Side-chain swaps in a nanobody against an Acidobacteriota OB domain

The surface this nanobody covers is made mostly of β-strands, with a little loop at its edges, and it mixes aliphatic side chains with a few polar and charged ones. It belongs to an OB domain-containing protein from an unclassified member of the Acidobacteriota, and the sequence here may be just one domain of that protein. All structures and binding effects below come from calculation, not from experiment.

Target: MADDPIRGTRALAFLLMVTGILASASCYRLTATSIGSIVKDASRYNGETVTVWGTVKERIDLPQLKCYVLDDGTGTIAVSTTGPLPTVGEKVHTRGRVEQAFAIGSRKIVGVIEPPRPKPTPMRRPPHGAIPPN

Starting nanobody: EVQLQASGGGLVQAGGSLRLSCAASRSISSIFVSGWYRQAPGKQRELVASISGDGDTDYPDSVKGRFAISRDNAENTVYLQMNSLKPEDTAVYYCNTSIVFGLSFWGQGTQVTVSS

Modelled complex:
């Protein structure tokens, strides 16, 4: 079949779209960090932003603390959130800063802190400012 | 809400034993670390035992081999078994449960007095 400019252009656009999707997924996977790696080397990760993906094993909903425990098959970690807690068994991906809390004796406790939710953008200006009386 | 109730203190002769209990108002997640601290008059509070949710324990040299921390998950209670007690173990003992993100829950102190 002879190539024409329209057919070649559509094939190139499809290839670029597929390549773009695959590149995005590959970058996401490359930036995802196994929970086992974080827990095993907590001092190295302290203060860094990571993406983690796993199954929710536990919810902790206290007046002073809202967090859930995430398990990715390589380890478990607490994730602090200001948003709604996911349900147990739900698969979650989240991004946050690794925090190594205090040591207790020789122990170091590490978790992930999700950033606060951004405030909703104001929907519109007040109507009275749009039309002056005259 | 996590409330801790420490109990089991008292007066005991040197060489004796005492068991402290710390009952939690809810089950304690595997991400919590529990511990016992003590504070003698004029001294800083010091950790004397810790236990992770997975059961790993740790002790400073001053009590290692004499004190044993344990947990009963069915009763939401952490114990400190104190053996071969010495007058220098005299202090107010506090239990604590801590999680990452800076949150700690403390029990009221229980007095342990070891006489010679």
């Amino acid at each position: 079949m002879a190539d024409d400019p329209i057919r070649g252009t559509r094939a190139l656009a499809f290839l670029l779209m597929v390549t773009g999707i695959l590149a995005s997924a590959s970058c996401y996977r490359l930036t995802a960090t196994s929970i086992g790696s974080i827990v095993k080397d907590a001092s190295r990760y302290n203060g860094e932003t990571v993406t983690v993906w796993g199954t929710v094993k536990e919810r902790i909903d206290l007046p002073q603390l809202k967090c859930y425990v995430l398990d990715d098959g390589t380890g478990t970690i607490a994730v602090s959130t200001t948003g709604p807690l996911p349900t147990v068994g739900e698969k979650v991906h989240t991004r946050g800063r690794v925090e190594q809390a205090f040591a207790i004796g020789s122990r170091k406790i590490v978790g992930v802190i999700e950033p606060p939710r951004p405030k909703p953008t104001p929907m519109r200006r007040p109507p009275h400012g749009a039309i002056p009386p005259n | 809400e996590v409330q801790l109730q420490a109990s089991g203190g008292g007066l005991v002769q040197a060489g004796g034993s005492l068991r402290l209990s710390c009952a939690a108002s809810r089950s304690i997640s595997s991400i919590f670390v529990s511990g016992w601290y003590r504070q003698a008059p004029g001294k800083q509070r010091e950790l004397v035992a810790s236990i992770s949710g997975d059961g790993d324990t740790d002790y400073p040299d001053s009590v290692k081999g004499r004190f044993a921390i344990s947990r009963d998950n069915a009763e939401n209670t952490v114990y400190l078994q104190m053996n071969s007690l010495k007058p220098e173990d005299t202090a107010v003992y506090y239990c604590n449960t801590s999680i990452v993100f800076g949150l700690s829950f403390w029990g009221q102190g229980t007095q342990v007095t070891v006489s010679s």

Numbering runs sequentially along each chain and does not follow an antibody scheme. Every swap is in the binder. Each variant is built on and compared with the reference, meaning the best design up to that point, which at first is the starting nanobody.

Variant 1 is D58N+F101V. The binder's Asp58, in CDR2, hydrogen-bonds to the target's Ser106, including its backbone. Phe101, in CDR3, lies against target residues Leu65, Cys67, Ala78, Val79, Ser80, Gly111, Val112 and Ile113. The variant comes out behind in the prediction. It cannot be placed reliably on the target, so there are no new contacts to read. Valine is probably too small to cover what the ring covers, though the lost charge at position 58 may also matter.

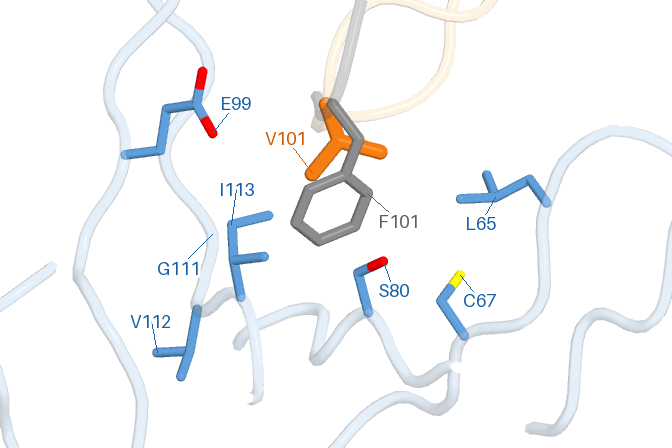
F101V beside target residues including Leu65, Cys67 and Ile113, with the old side chain in gray, the new one in orange and the target's residues in blue. Throughout, dashed lines are the polar contacts of just the one model drawn; the text counts only contacts that most of the models share.

Variant 2 is R26K+S104A. Arg26 in CDR1 only grazes the target's Leu62, and Ser104 in CDR3 has no lasting contact with the target. The modelled interface is essentially unchanged, and the reference stays. Neither Lys26 nor Ala104 settles against the target. Mild swaps at the fringe of an interface plausibly have little to gain or lose.

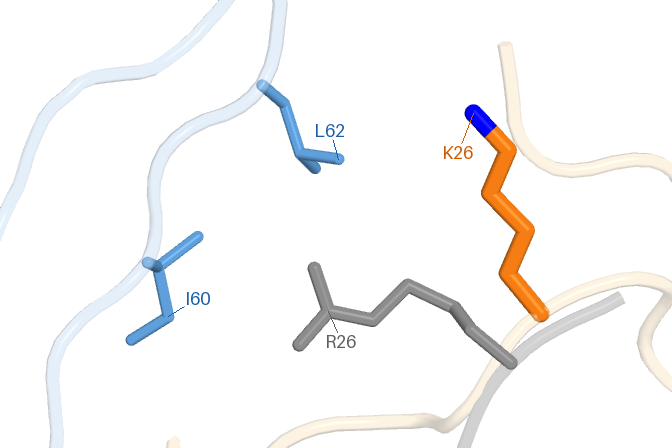
R26K near the target's Ile60 and Leu62.

Variant 3 is V33E+F101R. Val33 in CDR1 rests against the target's Ile104 and Ile109, while the binder's Phe101 occupies its broad, mostly nonpolar patch. The modelled interface deteriorates sharply, and no dependable binding arrangement emerges. Both swaps bring a charge into a hydrophobic contact, where shedding water is costly without a partner of opposite charge. Either could account for the result.

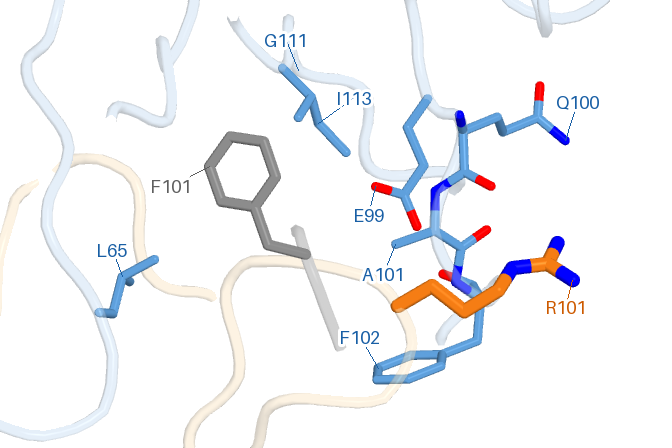
F101R, with the variant laid onto the earlier design's pose, near the target's Leu65, Glu99, Phe102 and Ile113.

Variant 4 is S98P+F101L. Ser98 in CDR3 brushes the target's Phe102 and Ile104, and the binder's Phe101 again starts with its full set of contacts. This pair lands far behind in the prediction, with its position on the target uncertain. Leucine keeps the hydrophobic character but lacks the flat ring, and proline at 98 removes a backbone NH and may distort the base of the loop. Every replacement of Phe101 fares poorly, which suggests that the ring matters, but each comes with a second swap.

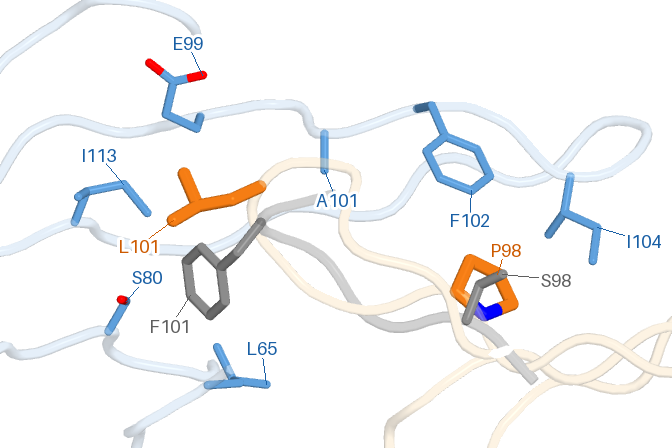
F101L and S98P among target residues including Leu65, Ser80, Phe102, Ile104 and Ile113.

Variant 5 is I31D+G102W. Ile31 in CDR1 sits on the target's Ile60, Val69 and Ala78, and Gly102 in CDR3 just reaches the target's Ala101. In the prediction the variant falls behind, and it yields no trustworthy complex. Aspartate would put a charge on a nonpolar patch, while tryptophan adds great bulk where the loop may need glycine's small size or flexibility. The two effects cannot be separated here.

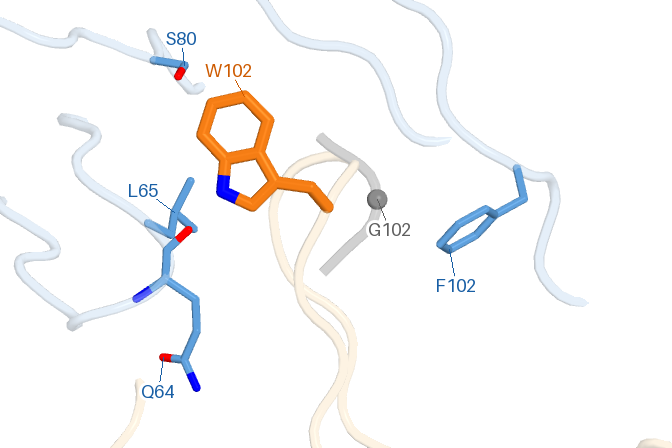
G102W, with the variant laid onto the earlier design's pose, near the target's Gln64, Leu65, Ser80 and Phe102.

Variant 6 is I99V+V100P, both in CDR3. Ile99 contacts the target's Leu65, and Val100 contacts the target's Ala101, Ile109, Val110 and Gly111. The modelled interface improves, and this becomes the reference. Val99 keeps Leu65, while Pro100 lies against Ala78 and Ile109. Elsewhere, the binder's Val33 and Ser98 reach the target's Ala103 and framework Tyr37 reaches the target's Ile104, although Val33 loses Ile109. Proline may hold the loop in a shape that suits this surface, right beside the binder's Phe101, but the credit belongs to the pair.

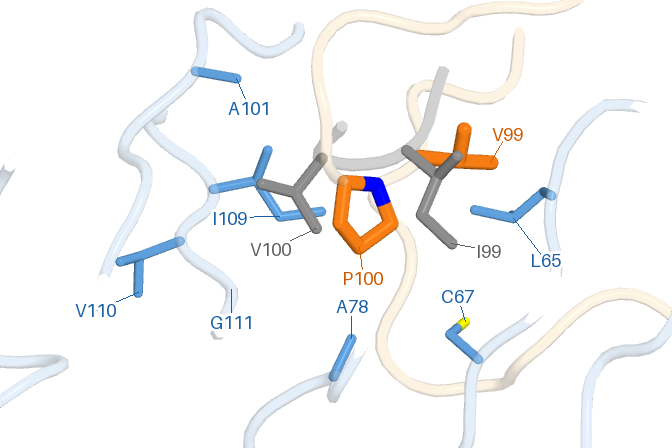
V100P and I99V with target residues including Leu65, Ala78, Ala101 and Ile109.

Variant 7 is I28L. Ile28 is in CDR1 and makes no consistent contact with the target. The variant comes out ahead in the prediction, so Leu28 is carried forward. Leucine does not engage the target either, and the only other change is that the binder's Val33 loses the target's Ala103. The contacts do not explain the gain, and an effect on the shape of CDR1 is only a guess.

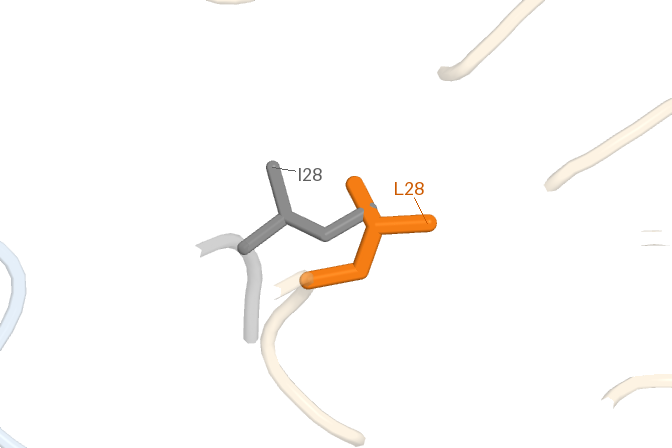
I28L, with no target residue close enough to be drawn.

Variant 8 is S34A+S52N. Ser34 in CDR1 lightly touches the target's Ile104, and Ser52 in CDR2 is at the edge of the target's Arg107. Here the modelled interface deteriorates. Ala34 and Asn52 keep the same faint contacts, but the binder's Phe32 comes away from the target's Ile60. The serines may help to position their loops, so that changing them costs packing elsewhere. Which swap is responsible remains open.

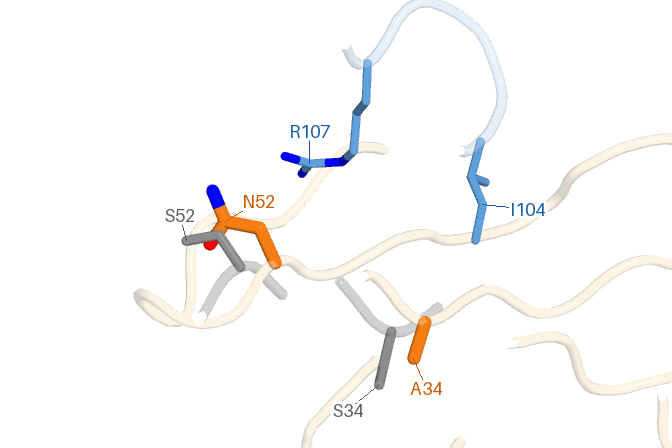
S52N and S34A beside the target's Ile104 and Arg107.

Variant 9 is R26I+S98A. In the current reference, the binder's Arg26 leans on the target's Leu62, and Ser98 on the target's Ala103 and Ile104. The prediction puts this variant ahead, and it takes over as the reference. Ile26 and Ala98 keep those partners, and Phe105 in CDR3 gains a contact with the target's Gln64. Both swaps replace a charged or polar side chain with a nonpolar one facing nonpolar neighbours, which probably makes the same contacts cheaper to bury. Neither is tested alone.

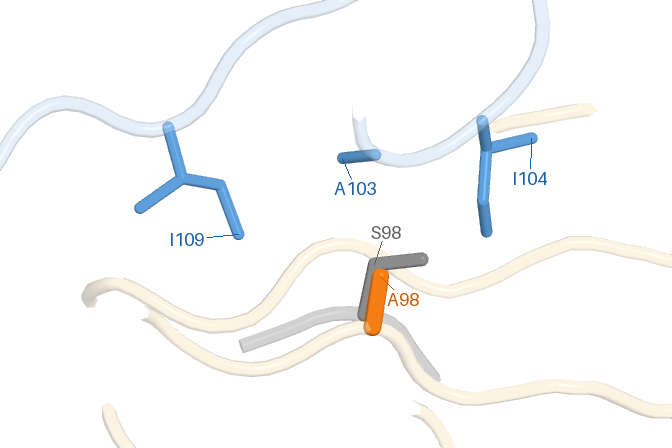
S98A near the target's Ala103, Ile104 and Ile109.

Variant 10 is N96D+F105V, both in CDR3. Asn96 only skims the target's Ile104, and Phe105 lies against the target's Gln64. The modelled interface deteriorates badly. Asp96 now presses on Ile104, and Val105 no longer holds any contact with the target. The binder also loses Ala98's contact with the target's Ala103, Leu103's with Gln64, and a hydrogen bond from Ser30 to the target's Glu58. A carboxylate against isoleucine and the loss of an aromatic ring are both plausible causes.

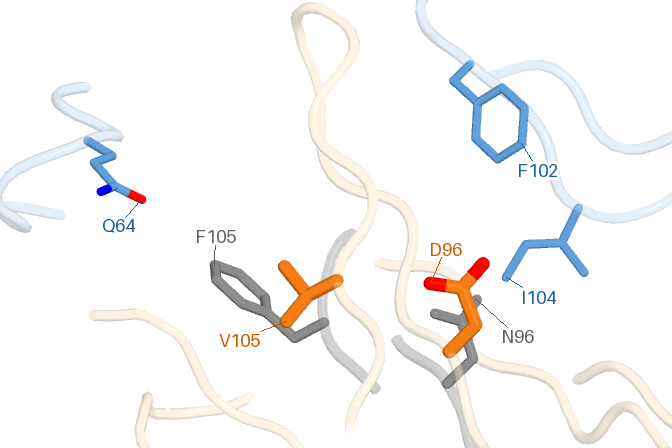
N96D and F105V with the target's Gln64, Phe102 and Ile104.

Variant 11 is S50A+L103P. Ser50 in CDR2 hydrogen-bonds to the target's Arg107, and Leu103 in CDR3 rests on the target's Gln64. The variant finishes well behind in the prediction. Ala50 cannot make that bond and touches the target's Ile104 instead, while Pro103 stays on Gln64. The binder's Asp56 loses its backbone hydrogen bond to Arg107, Tyr37 loses Ile104, and Phe105 loses Gln64. New contacts from the binder's Asp58 and Phe101 to the target's Ser106 and Val79, respectively, do not compensate. A loosened hold on Arg107 is a likely cause, though proline may also strain CDR3.

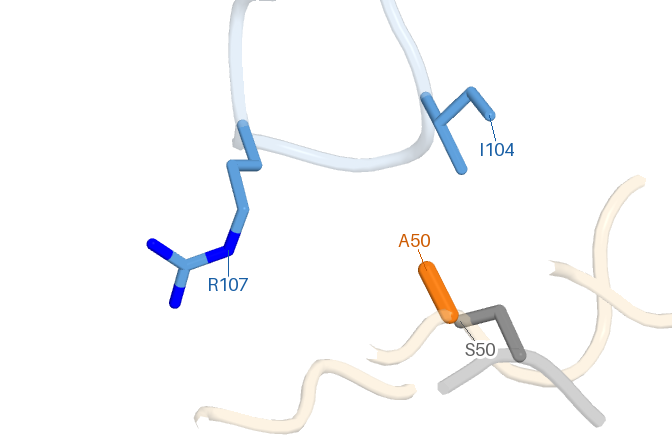
S50A beside the target's Ile104 and Arg107.

Variant 12 is V99I+P100V, which restores the starting residues at these CDR3 positions. Val99 touches the target's Leu65, and Pro100 the target's Ala78 and Ile109. The modelled interface deteriorates by a wide margin. Yet Ile99 and Val100 keep the same partners, and the binder's Leu103 even adds Leu65, so the contacts do not account for the drop. Together with variant 6, this suggests that the Val-Pro pair helps through loop shape or rigidity.

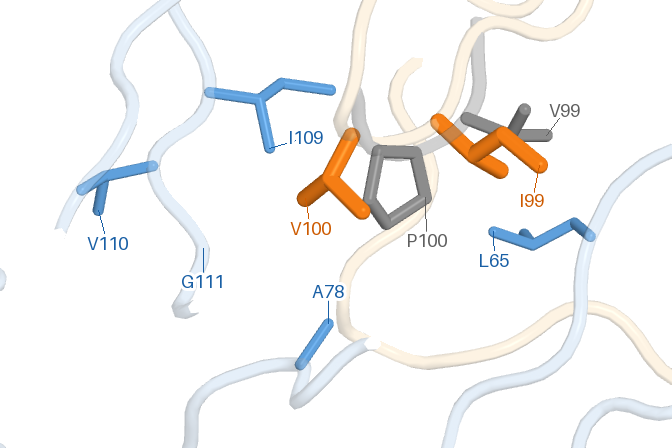
P100V and V99I with target residues including Leu65, Ala78 and Ile109.

Variant 13 is I26E+S30H, both in CDR1. Ile26 sits against the target's Leu62, and Ser30 hydrogen-bonds to the target's Glu58 through both backbone and side chain. This one comes out behind in the prediction. Glu26 still touches Leu62, His30 bonds to the target's Thr76 in place of Glu58, and the binder's Phe105 loses the target's Gln64. A charge next to leucine may be the cost, which would fit variant 9, or histidine may be too bulky here.

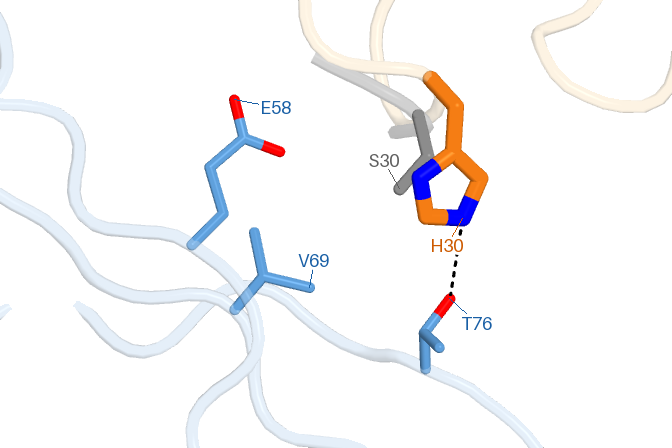
S30H near the target's Glu58, Val69 and Thr76.

Variant 14 is S50L. This time the binder's Ser50, with its hydrogen bond to the target's Arg107, is changed alone. The modelled interface deteriorates severely. Leu50 lies against the target's Ile104, and the whole nanobody shifts. The binder's Asp54 gains a salt bridge to Arg107, Val33 reaches the target's Phe102, and Asp58 reaches Ile104. However, its Ile31, Phe32 and Tyr37 lose the target's Val69, Ile60 and Ile104, respectively. With variant 11, this suggests that the site wants a small hydrogen-bonding side chain, and leucine's bulk probably adds to the disruption.

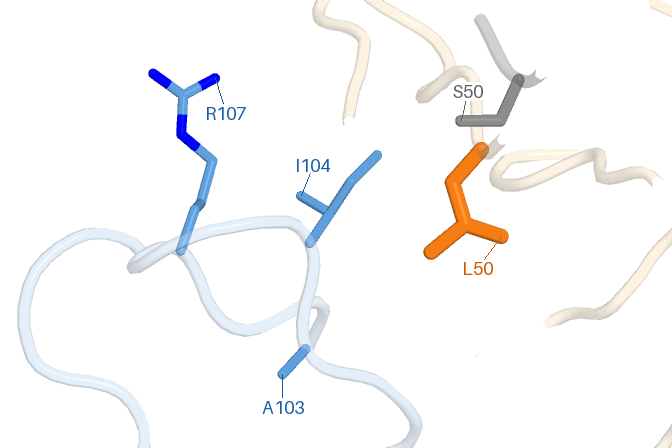
S50L beside the target's Ala103, Ile104 and Arg107.

Variant 15 is I31A+S34R, both in CDR1. Ile31 covers the target's Ile60, Val69 and Ala78, and Ser34 makes only glancing contact with the target's Ile104. The prediction places the variant behind the reference. Ala31 keeps only Val69, and Arg34 does no more than graze Ile104. The binder's Ser52 picks up the target's Arg107, and Leu103 picks up the target's Leu65. Alanine probably leaves the hydrophobic patch underfilled, although the large, charged arginine may share the blame.

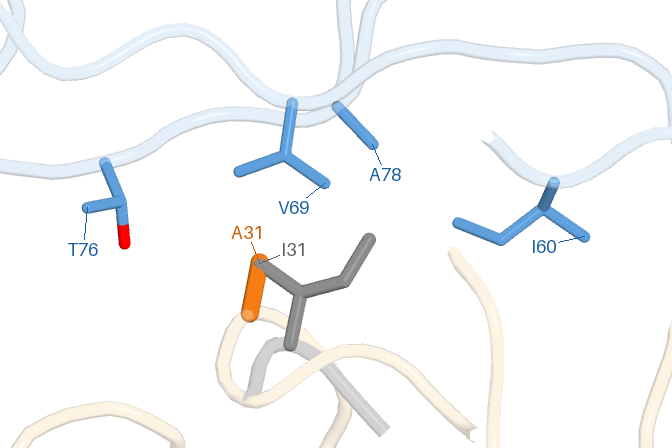
I31A with the target's Ile60, Val69, Thr76 and Ala78.

Variant 16 is I31N, a lone swap of the CDR1 residue that covers the target's Ile60, Val69 and Ala78. The modelled interface deteriorates. Asn31 hovers loosely by the target's Val69, Thr76, Ile77, Ala78 and Ile109, and the binder's Ser30 loses a hydrogen bond to the target's Glu58. The binder's Phe101 and Leu103 add the target's Val79 and Leu65, respectively. Asparagine is not much smaller than isoleucine but is polar, so the aspartate, alanine and asparagine results all point to a need for a sizeable hydrophobic side chain.

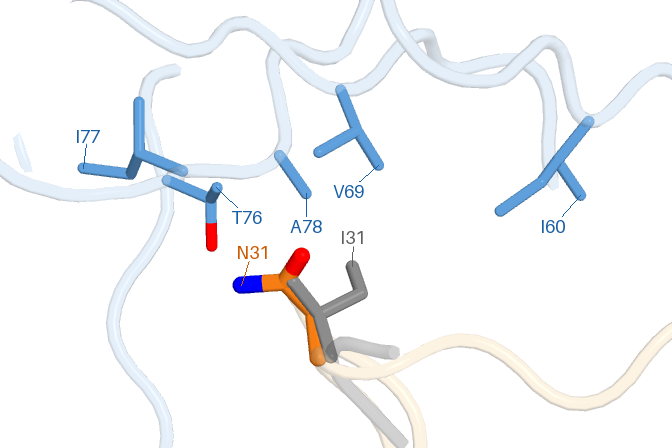
I31N among the target's Ile60, Val69, Thr76, Ile77 and Ala78.

Variant 17 is S30A. Ser30 in CDR1 makes backbone and side-chain hydrogen bonds to the target's Glu58. The variant comes out about level in the prediction, and the reference is kept. Ala30 retains only a slight contact with Glu58, and the binder's Leu103 gains the target's Leu65. These hydrogen bonds seem dispensable, perhaps because water can replace them, so their loss is unlikely by itself to explain variants 10, 13 or 16.

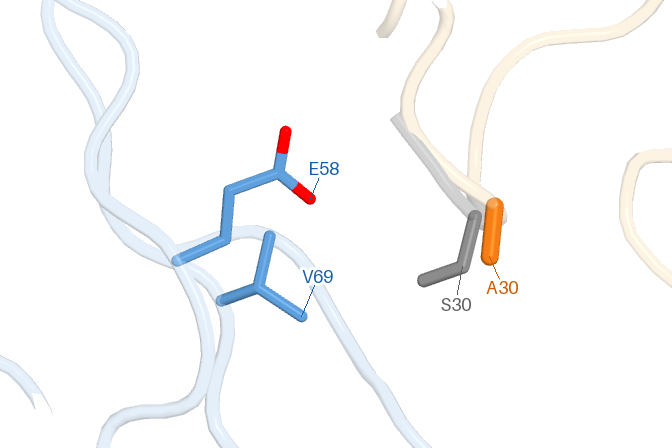
S30A near the target's Glu58 and Val69.

The best design overall is variant 9, which carries R26I+I28L+S98A+I99V+V100P. It comes out far ahead of the starting nanobody in the prediction, and its interface is modelled with confidence.

Final nanobody: EVQLQASGGGLVQAGGSLRLSCAASISLSSIFVSGWYRQAPGKQRELVASISGDGDTDYPDSVKGRFAISRDNAENTVYLQMNSLKPEDTAVYYCNTAVPFGLSFWGQGTQVTVSS

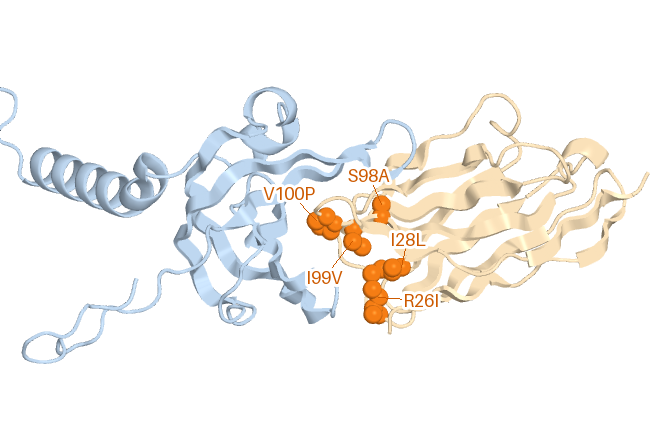
The whole final complex, with the target in pale blue, the binder in pale orange and the side chains that differ from the start as orange spheres.

For this target, the predictions favor a hydrophobic centre supported by a few specific polar contacts. The binder's Phe101 covers the patch around the target's Leu65, Cys67 and Ile113, and an aromatic ring is the safest choice there. Val99 and Pro100 are favored as a pair beside it. Position 31 needs a substantial aliphatic side chain for the target's Ile60, Val69 and Ala78. Nonpolar Ile26 and Ala98 together suit the target's Leu62, Ala103 and Ile104, and Leu28 helps for reasons the contacts do not show.

The binder's Val33, Tyr37 and Leu47 gather around the target's Ile104, while Leu103 and Phe105 meet the target's Gln64, though none of these is tested alone. On the polar side, the predictions favor a small hydroxyl at binder position 50, which joins Asp56 in holding the target's Arg107, whereas the hydroxyl at position 30 is optional. They argue against putting charges on the nonpolar patches, shrinking the side chains at 31 or 101, and placing a hydrophobic residue at 50. Variants with proline at 98 or 103 also fare poorly, so the success of the Val-Pro pair is no reason to add proline elsewhere in CDR3.